User: My target is the UPF0102 protein Nwi_0116 from Nitrobacter winogradskyi. How does my starting nanobody sit on it?

Target: MRVAAFHAGLSAERRAAAYLIAKGYRILARRFRTPYGEIDIVARRRQLLAFVEVKARRSLDDAAYAVTRKQQQRIINAAQAWLMAHPEHETFEFRFDAMLIAPRRLPRHLLGAFDAST

Nanobody: QWQLVESGGGLVQAGGSLRLSCTASGFTFSILNLGWYRQTAGNEREWVAFINPGGNPYYADSVKGRFTISRDNAKNTVYLQMNSLKPEDTAVYYCAALQIFPGRGRSSLYIYWGQGTPVTVSS

Structure prediction before any mutation:
Amino acid sequence: MRVAAFHAGLSAERRAAAYLIAKGYRILARRFRTPYGEIDIVARRRQLLAFVEVKARRSLDDAAYAVTRKQQQRIINAAQAWLMAHPEHETFEFRFDAMLIAPRRLPRHLLGAFDAST
Amino acid sequence: QWQLVESGGGLVQAGGSLRLSCTASGFTFSILNLGWYRQTAGNEREWVAFINPGGNPYYADSVKGRFTISRDNAKNTVYLQMNSLKPEDTAVYYCAALQIFPGRGRSSLYIYWGQGTPVTVSS
Repeated sequence: MRVAAFHAGLSAERRAAAYLIAKGYRILARRFRTPYGEIDIVARRRQLLAFVEVKARRSLDDAAYAVTRKQQQRIINAAQAWLMAHPEHETFEFRFDAMLIAPRRLPRHLLGAFDAST
Repeated sequence: QWQLVESGGGLVQAGGSLRLSCTASGFTFSILNLGWYRQTAGNEREWVAFINPGGNPYYADSVKGRFTISRDNAKNTVYLQMNSLKPEDTAVYYCAALQIFPGRGRSSLYIYWGQGTPVTVSS
């Protein structure tokens, strides 16, 4: 028996990527992983990098969800690795986003869901 | 005024080892992200290794298992231990520091570059 979470996750990432493309982003990577963290989608629009966490939900009314500090740190770790590995992006600005996906609802794109600490 | 000063480069036979050092001044070293890059003539700089403030290292696939990055916060120094050197490792090696500048909803970064230390690996 296949786990519903695996199917939902793949569908949500495809929907998130399609939504970003419709908003004028170019997808640079999906499922970018490092030993210290991961990013679901790395996207750019002009000279802005968006590091996007995709959250699949049964309903967008699950409003209590936030990106946890633990997840934030893992995403920040992976973003640092991206930036160090792609110095051609040093002049870009970057932002950490969340994308909420639920069945039969338009994605909700939360710009700047959290800040990187320095 | 900030500085990043590399040292330890030179000529070495294939299979040999070198240890590069980079001493940083004008930074709060303990919070820096630090990396090593290399460049051959006519090519863009290639990332080699990175170490975060917590001391967690990360490596390009081409150097995994042969190179080790480390940091000594008491000496404001980052190191690259290069073992099992190959002729294709010949390059100018650059130390880099990454600094993040937070903004309103968007962050930016600046990479500070050292002047480079040449490494030649002869066959």

Model: Its framework and its CDR2 and CDR3 loops surround a target helix bearing Met84. CDR2 also reaches target Tyr36, while CDR3 pairs with a target strand at Phe94. All structures and binding outcomes here are computed predictions, not measurements. Numbering is sequential along each chain, with no antibody scheme.

User: Binder Leu98 touches target Met84, and binder Leu109 touches target Leu83 and Glu90. Are leucine 98 to arginine and leucine 109 to glutamine likely to make it stickier?

Model: Yes, it is predicted to be slightly stickier, so this mutant becomes the parent sequence. Both new side chains hydrogen-bond to the target backbone, Arg98 at Leu83 and Gln109 at His89 and Phe92, which may explain the gain.

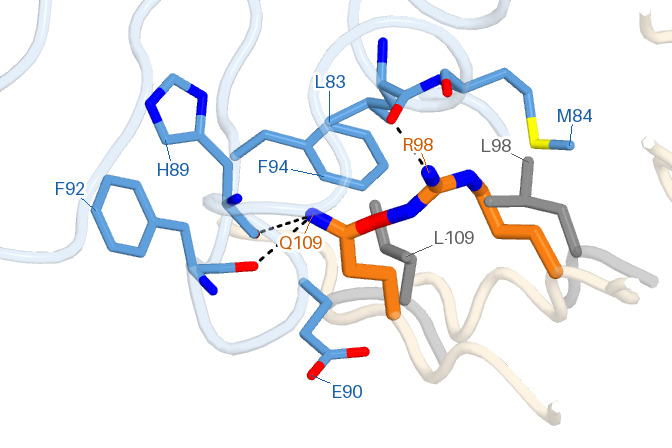
Replacements at 98 and 109 near target Leu83 and His89, with old side chains gray, new ones orange and target residues blue. These views use one predicted model apiece and draw its polar contacts as dashes; the text goes by what most predictions agree on, which may be fewer bonds.

User: Are phenylalanine 50 to tryptophan, tyrosine 58 to glutamine and isoleucine 111 to glycine expected to enhance or reduce affinity? The originals touch target Met84, Tyr36 and Glu90, respectively.

Model: They are expected to reduce it. The pose shifts, position 58 loses target Tyr36 and Ala81, and the glycine makes no lasting contact. Lost packing is a plausible cause.

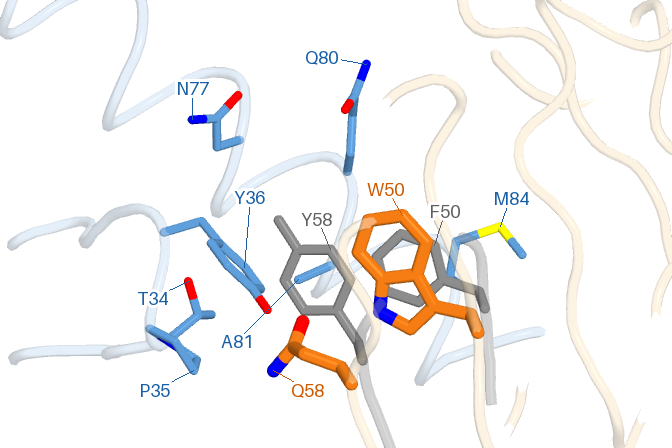
Replacements at 50 and 58 near target Tyr36 and Met84.

User: Binder Asn33 grazes the target helix, while positions 56 and 58 meet target Tyr36. With asparagine 33 to threonine, asparagine 56 to leucine and tyrosine 58 to phenylalanine, does the mutant hold on more tightly?

Model: Seemingly yes, as modelled, and all three are kept. The threonine rests against target Met84, and the leucine offers target Tyr36 a greasier partner. Either could help.

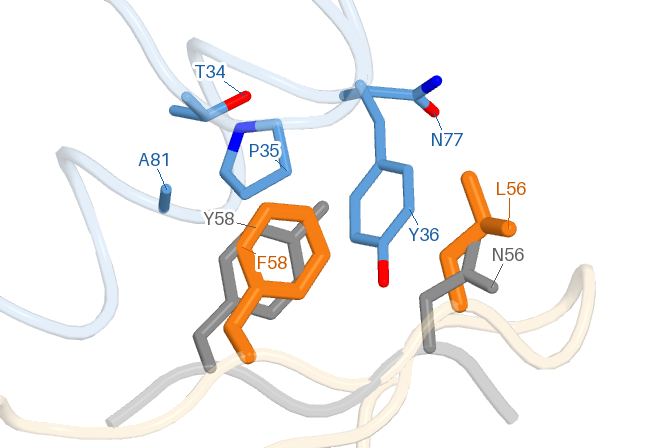
Replacements at 56 and 58 near target Thr34 and Tyr36.

User: Are threonine 33 to isoleucine, glutamine 109 to arginine and tyrosine 110 to lysine likely to add stickiness? The threonine touches target Met84, the glutamine bonds to target His89, and the tyrosine has no regular partner.

Model: No, predicted binding is about unchanged, so the parent sequence stays. The pose shifts, and the isoleucine gains target Gln80 while the arginine loses the backbone bond, perhaps cancelling out.

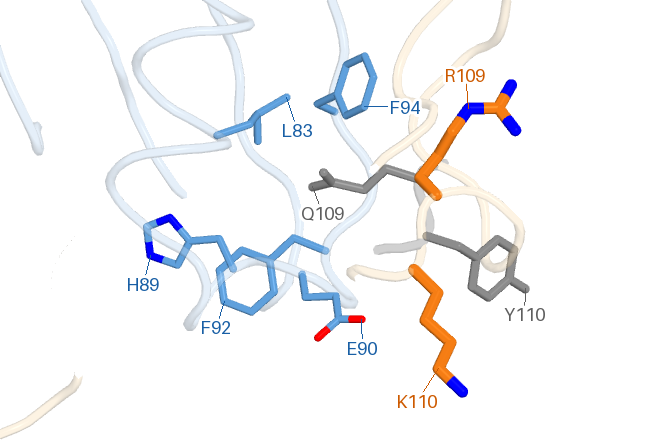
Replacements at 109 and 110 near target His89 and Glu90.

User: Binder Phe58 touches target Thr34, Tyr36 and Ala81, and binder Arg98 bonds to target Leu83. Should phenylalanine 58 to isoleucine and arginine 98 to phenylalanine enhance or reduce affinity?

Model: A reduction is expected. The isoleucine misses target Tyr36 and Ala81, and the Leu83 bond disappears. Position 58 may need a ring to bridge the target's loop and helix.

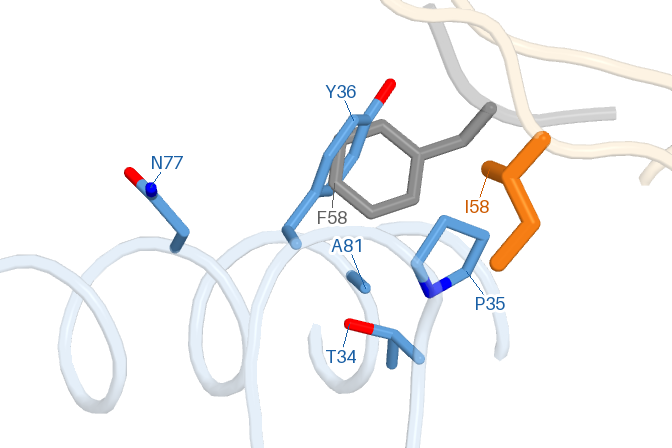
Phenylalanine 58 to isoleucine near target Tyr36 and Ala81.

User: Does the grip tighten with arginine 98 to methionine, arginine 106 to histidine and serine 107 to phenylalanine? Currently they engage target Leu83, Glu93 and Phe94, respectively.

Model: Seemingly not; the modelled grip loosens. The phenylalanine adds packing around target Phe96, but the salt bridge to target Glu93 and the hydrogen bond to Leu83 vanish, possibly outweighing it.

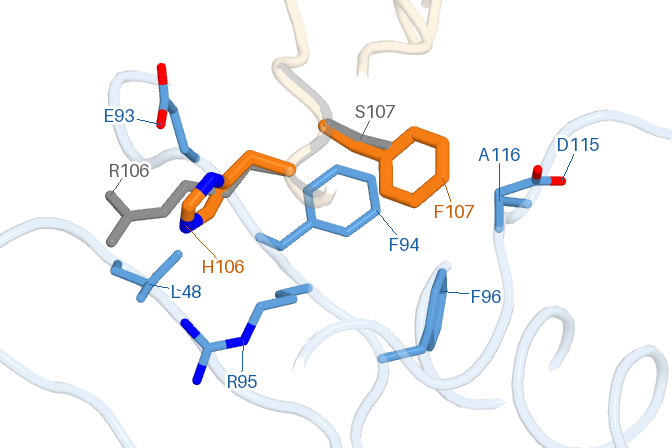
Replacements at 106 and 107 near target Glu93 and Phe96.

User: Are proline 57 to isoleucine and serine 107 to tyrosine likely to make it stickier? Their backbones bond to target Tyr36 and Phe94, respectively.

Model: No, little change is predicted, and neither is kept. Both backbone bonds survive. The tyrosine adds bonds to target Asp115 and Ala116, but losses at target Leu83 may offset them.

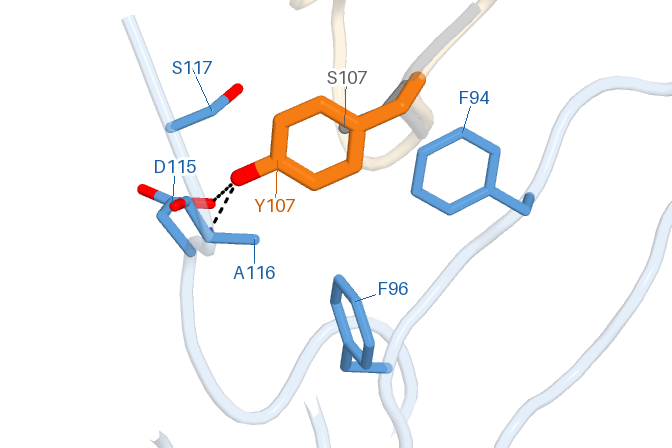
Serine 107 to tyrosine near target Phe94 and Asp115.

User: Would asparagine 52 to alanine, arginine 98 to valine and arginine 106 to histidine enhance or reduce affinity? The originals bond to target Gln80, Leu83 and Glu93, respectively.

Model: They are expected to reduce it greatly. The first two bonds disappear, and a hydrogen bond replaces the Glu93 salt bridge. Binder Tyr37 also loses its bond to target Met84, so the damage is probably cumulative.

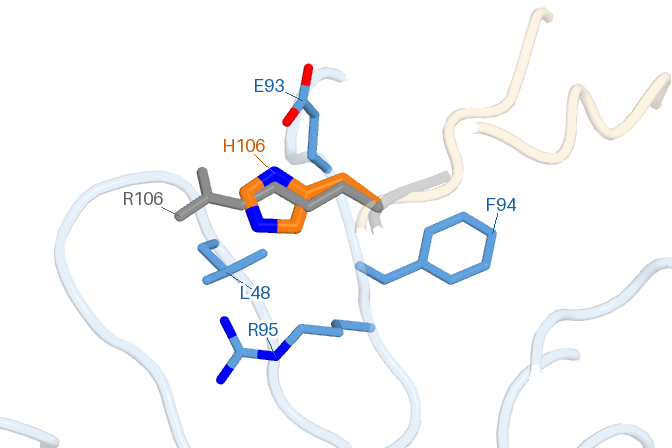
Arginine 106 to histidine near target Glu93 and Arg95.

User: Does a mutant with phenylalanine 58 to tyrosine, arginine 98 to leucine and isoleucine 111 to phenylalanine hold tighter? Their present target partners include Tyr36, Leu83 and Glu90, respectively.

Model: The predictions suggest so, making it the parent sequence. Binder Phe111 spreads across target Leu83, Met84, Pro87 and Glu90, and the tyrosine bonds to target Asn77's backbone. These gains may more than repay the arginine's lost bond.

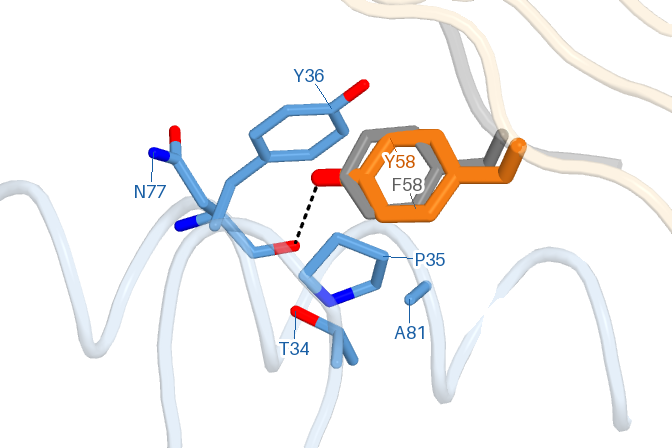
Phenylalanine 58 to tyrosine near target Tyr36 and Asn77.

User: Are phenylalanine 50 to isoleucine, leucine 98 to tryptophan and serine 107 to phenylalanine likely to add stickiness? The first two lie against target Met84, and the serine pairs with target Phe94.

Model: No, it is predicted to be far less sticky. Backbone pairing with Phe94 breaks, as does binder Asn52's bond to target Gln80. Phenylalanine at 107 preserves that pairing in an earlier mutant, so reshaping around the helix may be responsible.

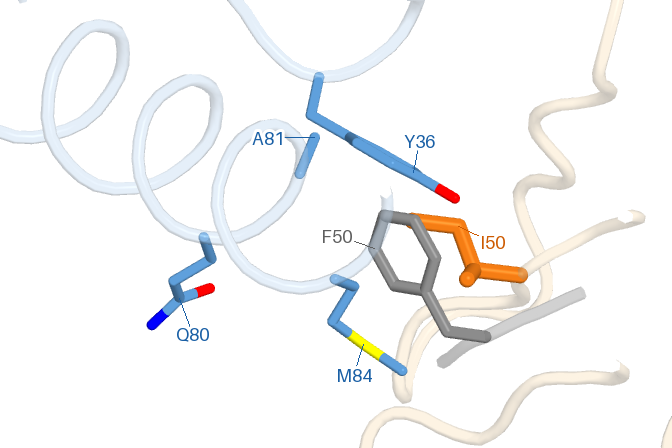
Phenylalanine 50 to isoleucine near target Ala81 and Met84.

User: Binder Tyr58 bonds to target Asn77, and binder Leu98 covers target Leu83 and Met84. Are tyrosine 58 to phenylalanine and leucine 98 to methionine affinity-enhancing or affinity-reducing?

Model: They are expected to be neither, so the parent sequence stands. Methionine covers the same residues, and the tyrosine's bond appears dispensable.

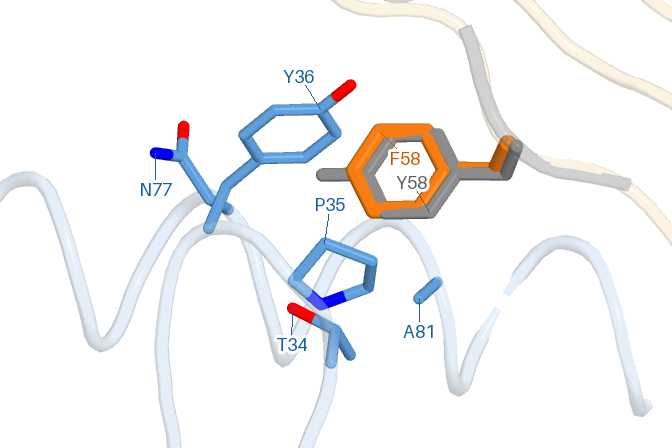
Tyrosine 58 to phenylalanine near target Tyr36 and Asn77.

User: Does it hold tighter with phenylalanine 50 to arginine, leucine 56 to glycine and phenylalanine 111 to valine? Both rings touch target Met84, and the leucine meets target Tyr36.

Model: Seemingly not; the predicted grip is far looser. No reliable binding arrangement emerges, so the new contacts are unknown. Stripping away nonpolar surface and putting a charge beside a greasy helix could both hurt.

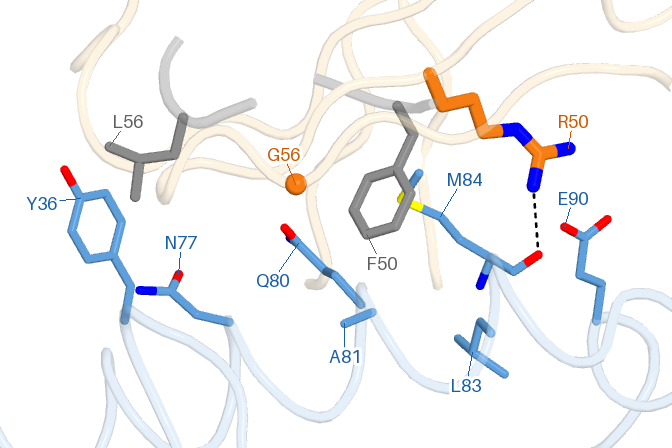
Replacements at 50 and 56, shown with target Tyr36, Ala81 and Met84.

User: Are tyrosine 58 to phenylalanine, leucine 98 to methionine and tyrosine 110 to lysine likely to make it stickier? The first two touch target Tyr36 and Met84, respectively, while the third has no stable contact.

Model: Yes, by a slight predicted margin, and all three carry forward. Only the lysine distinguishes this from the earlier mutant at 58 and 98, yet it finds no steady partner, so the contacts don't explain the gain.

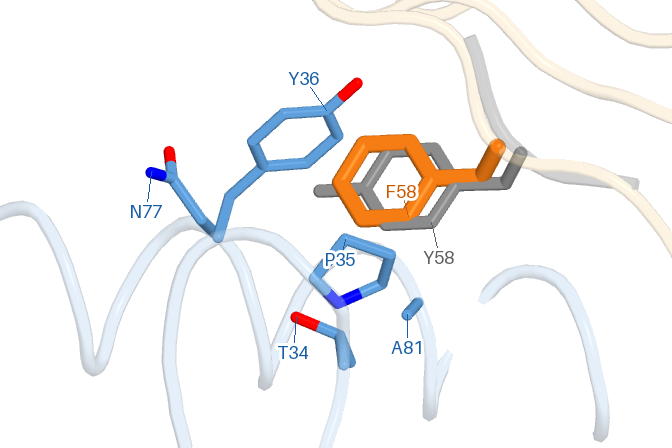
Tyrosine 58 to phenylalanine near target Thr34, Tyr36 and Ala81.

User: Binder Thr33 and Met98 touch target Met84, and binder Ser107 pairs with target Phe94. Should threonine 33 to alanine, methionine 98 to leucine and serine 107 to histidine enhance or reduce affinity?

Model: Neither is expected, so the parent sequence stays. The histidine reaches target Phe96 and bonds to Ala116's backbone, but the alanine only brushes Met84, perhaps an even trade.

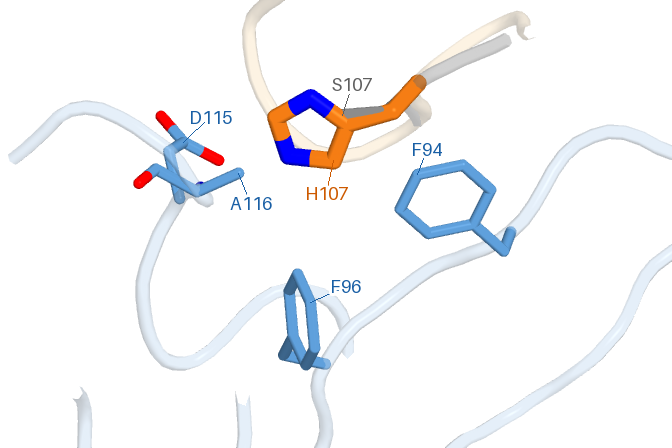
Serine 107 to histidine near target Phe94, Phe96 and Ala116.

User: Does the grip tighten with glutamine 109 to alanine and phenylalanine 111 to isoleucine? The glutamine bonds to target His89 and Phe92, and the ring covers target Met84, Pro87 and Glu90.

Model: Seemingly not; the modelled grip loosens slightly. The alanine cannot make those bonds, and the isoleucine loses Met84 despite gaining a backbone bond to Glu90. Both losses may contribute.

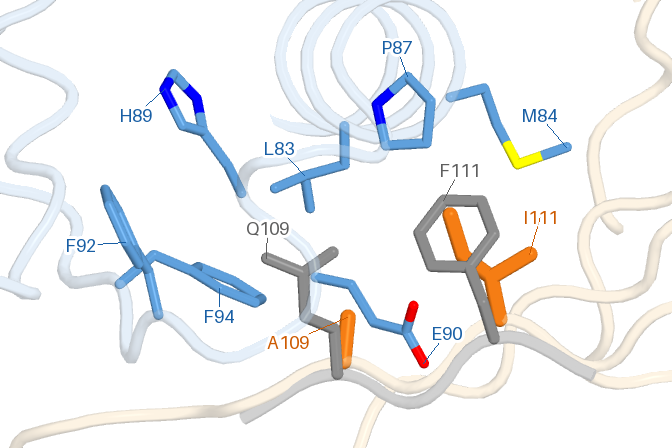
Replacements at 109 and 111 near target Met84, His89 and Glu90.

User: Are threonine 33 to isoleucine, arginine 104 to glycine and phenylalanine 111 to isoleucine likely to add stickiness? The threonine and phenylalanine touch target Met84, while the arginine has no consistent partner.

Model: No, predicted binding stays similar, and none is kept. Position 111 again loses Met84, but binder Ile33 adds packing against target Gln80, which may compensate.

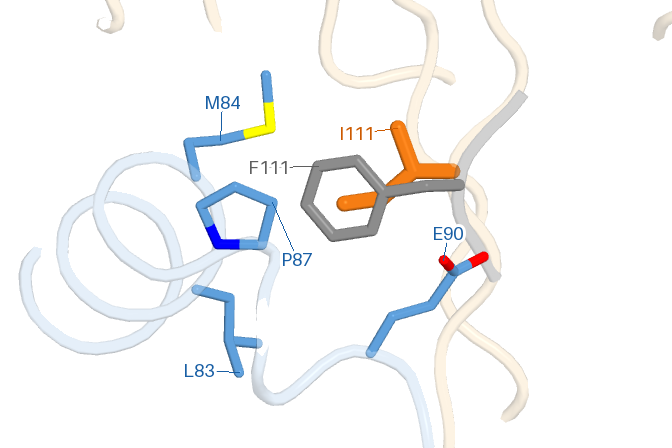
Phenylalanine 111 to isoleucine near target Met84, Pro87 and Glu90.

User: Which design comes out best overall?

Model: The current parent sequence, predicted to bind far better than the start. It differs by Thr33, Leu56, Phe58, Met98, Gln109, Lys110 and Phe111.

Final design: QWQLVESGGGLVQAGGSLRLSCTASGFTFSILTLGWYRQTAGNEREWVAFINPGGLPFYADSVKGRFTISRDNAKNTVYLQMNSLKPEDTAVYYCAAMQIFPGRGRSSQKFYWGQGTPVTVSS

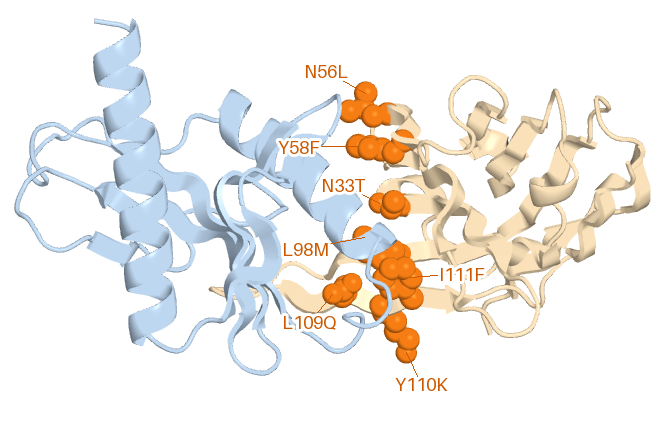
The whole final complex, with the target pale blue, the binder pale orange and side chains that differ from the start as orange spheres.

User: What does this target want from a binder?

Model: The predictions favor nonpolar cover around target Met84, from phenylalanine at binder positions 50 and 111, leucine or methionine at 98, and threonine or isoleucine at 33, alongside framework Tyr37, Trp47 and Trp113. Against target Tyr36, they favor leucine at 56 and an aromatic ring at 58.

Around that core they favor polar anchors: binder Asn52 to target Gln80, binder Arg106 to target Glu93, binder Gln109 to the target backbone, and the backbone of position 107 to target Phe94. Lysine at 110 may help slightly, while extra bulk at 107 shows no net benefit.

They disfavor replacing binder Phe50, Asn52 or Arg106, removing the ring at 58, or putting one at 98. Because the replacements come in groups, each single-position preference remains an inference.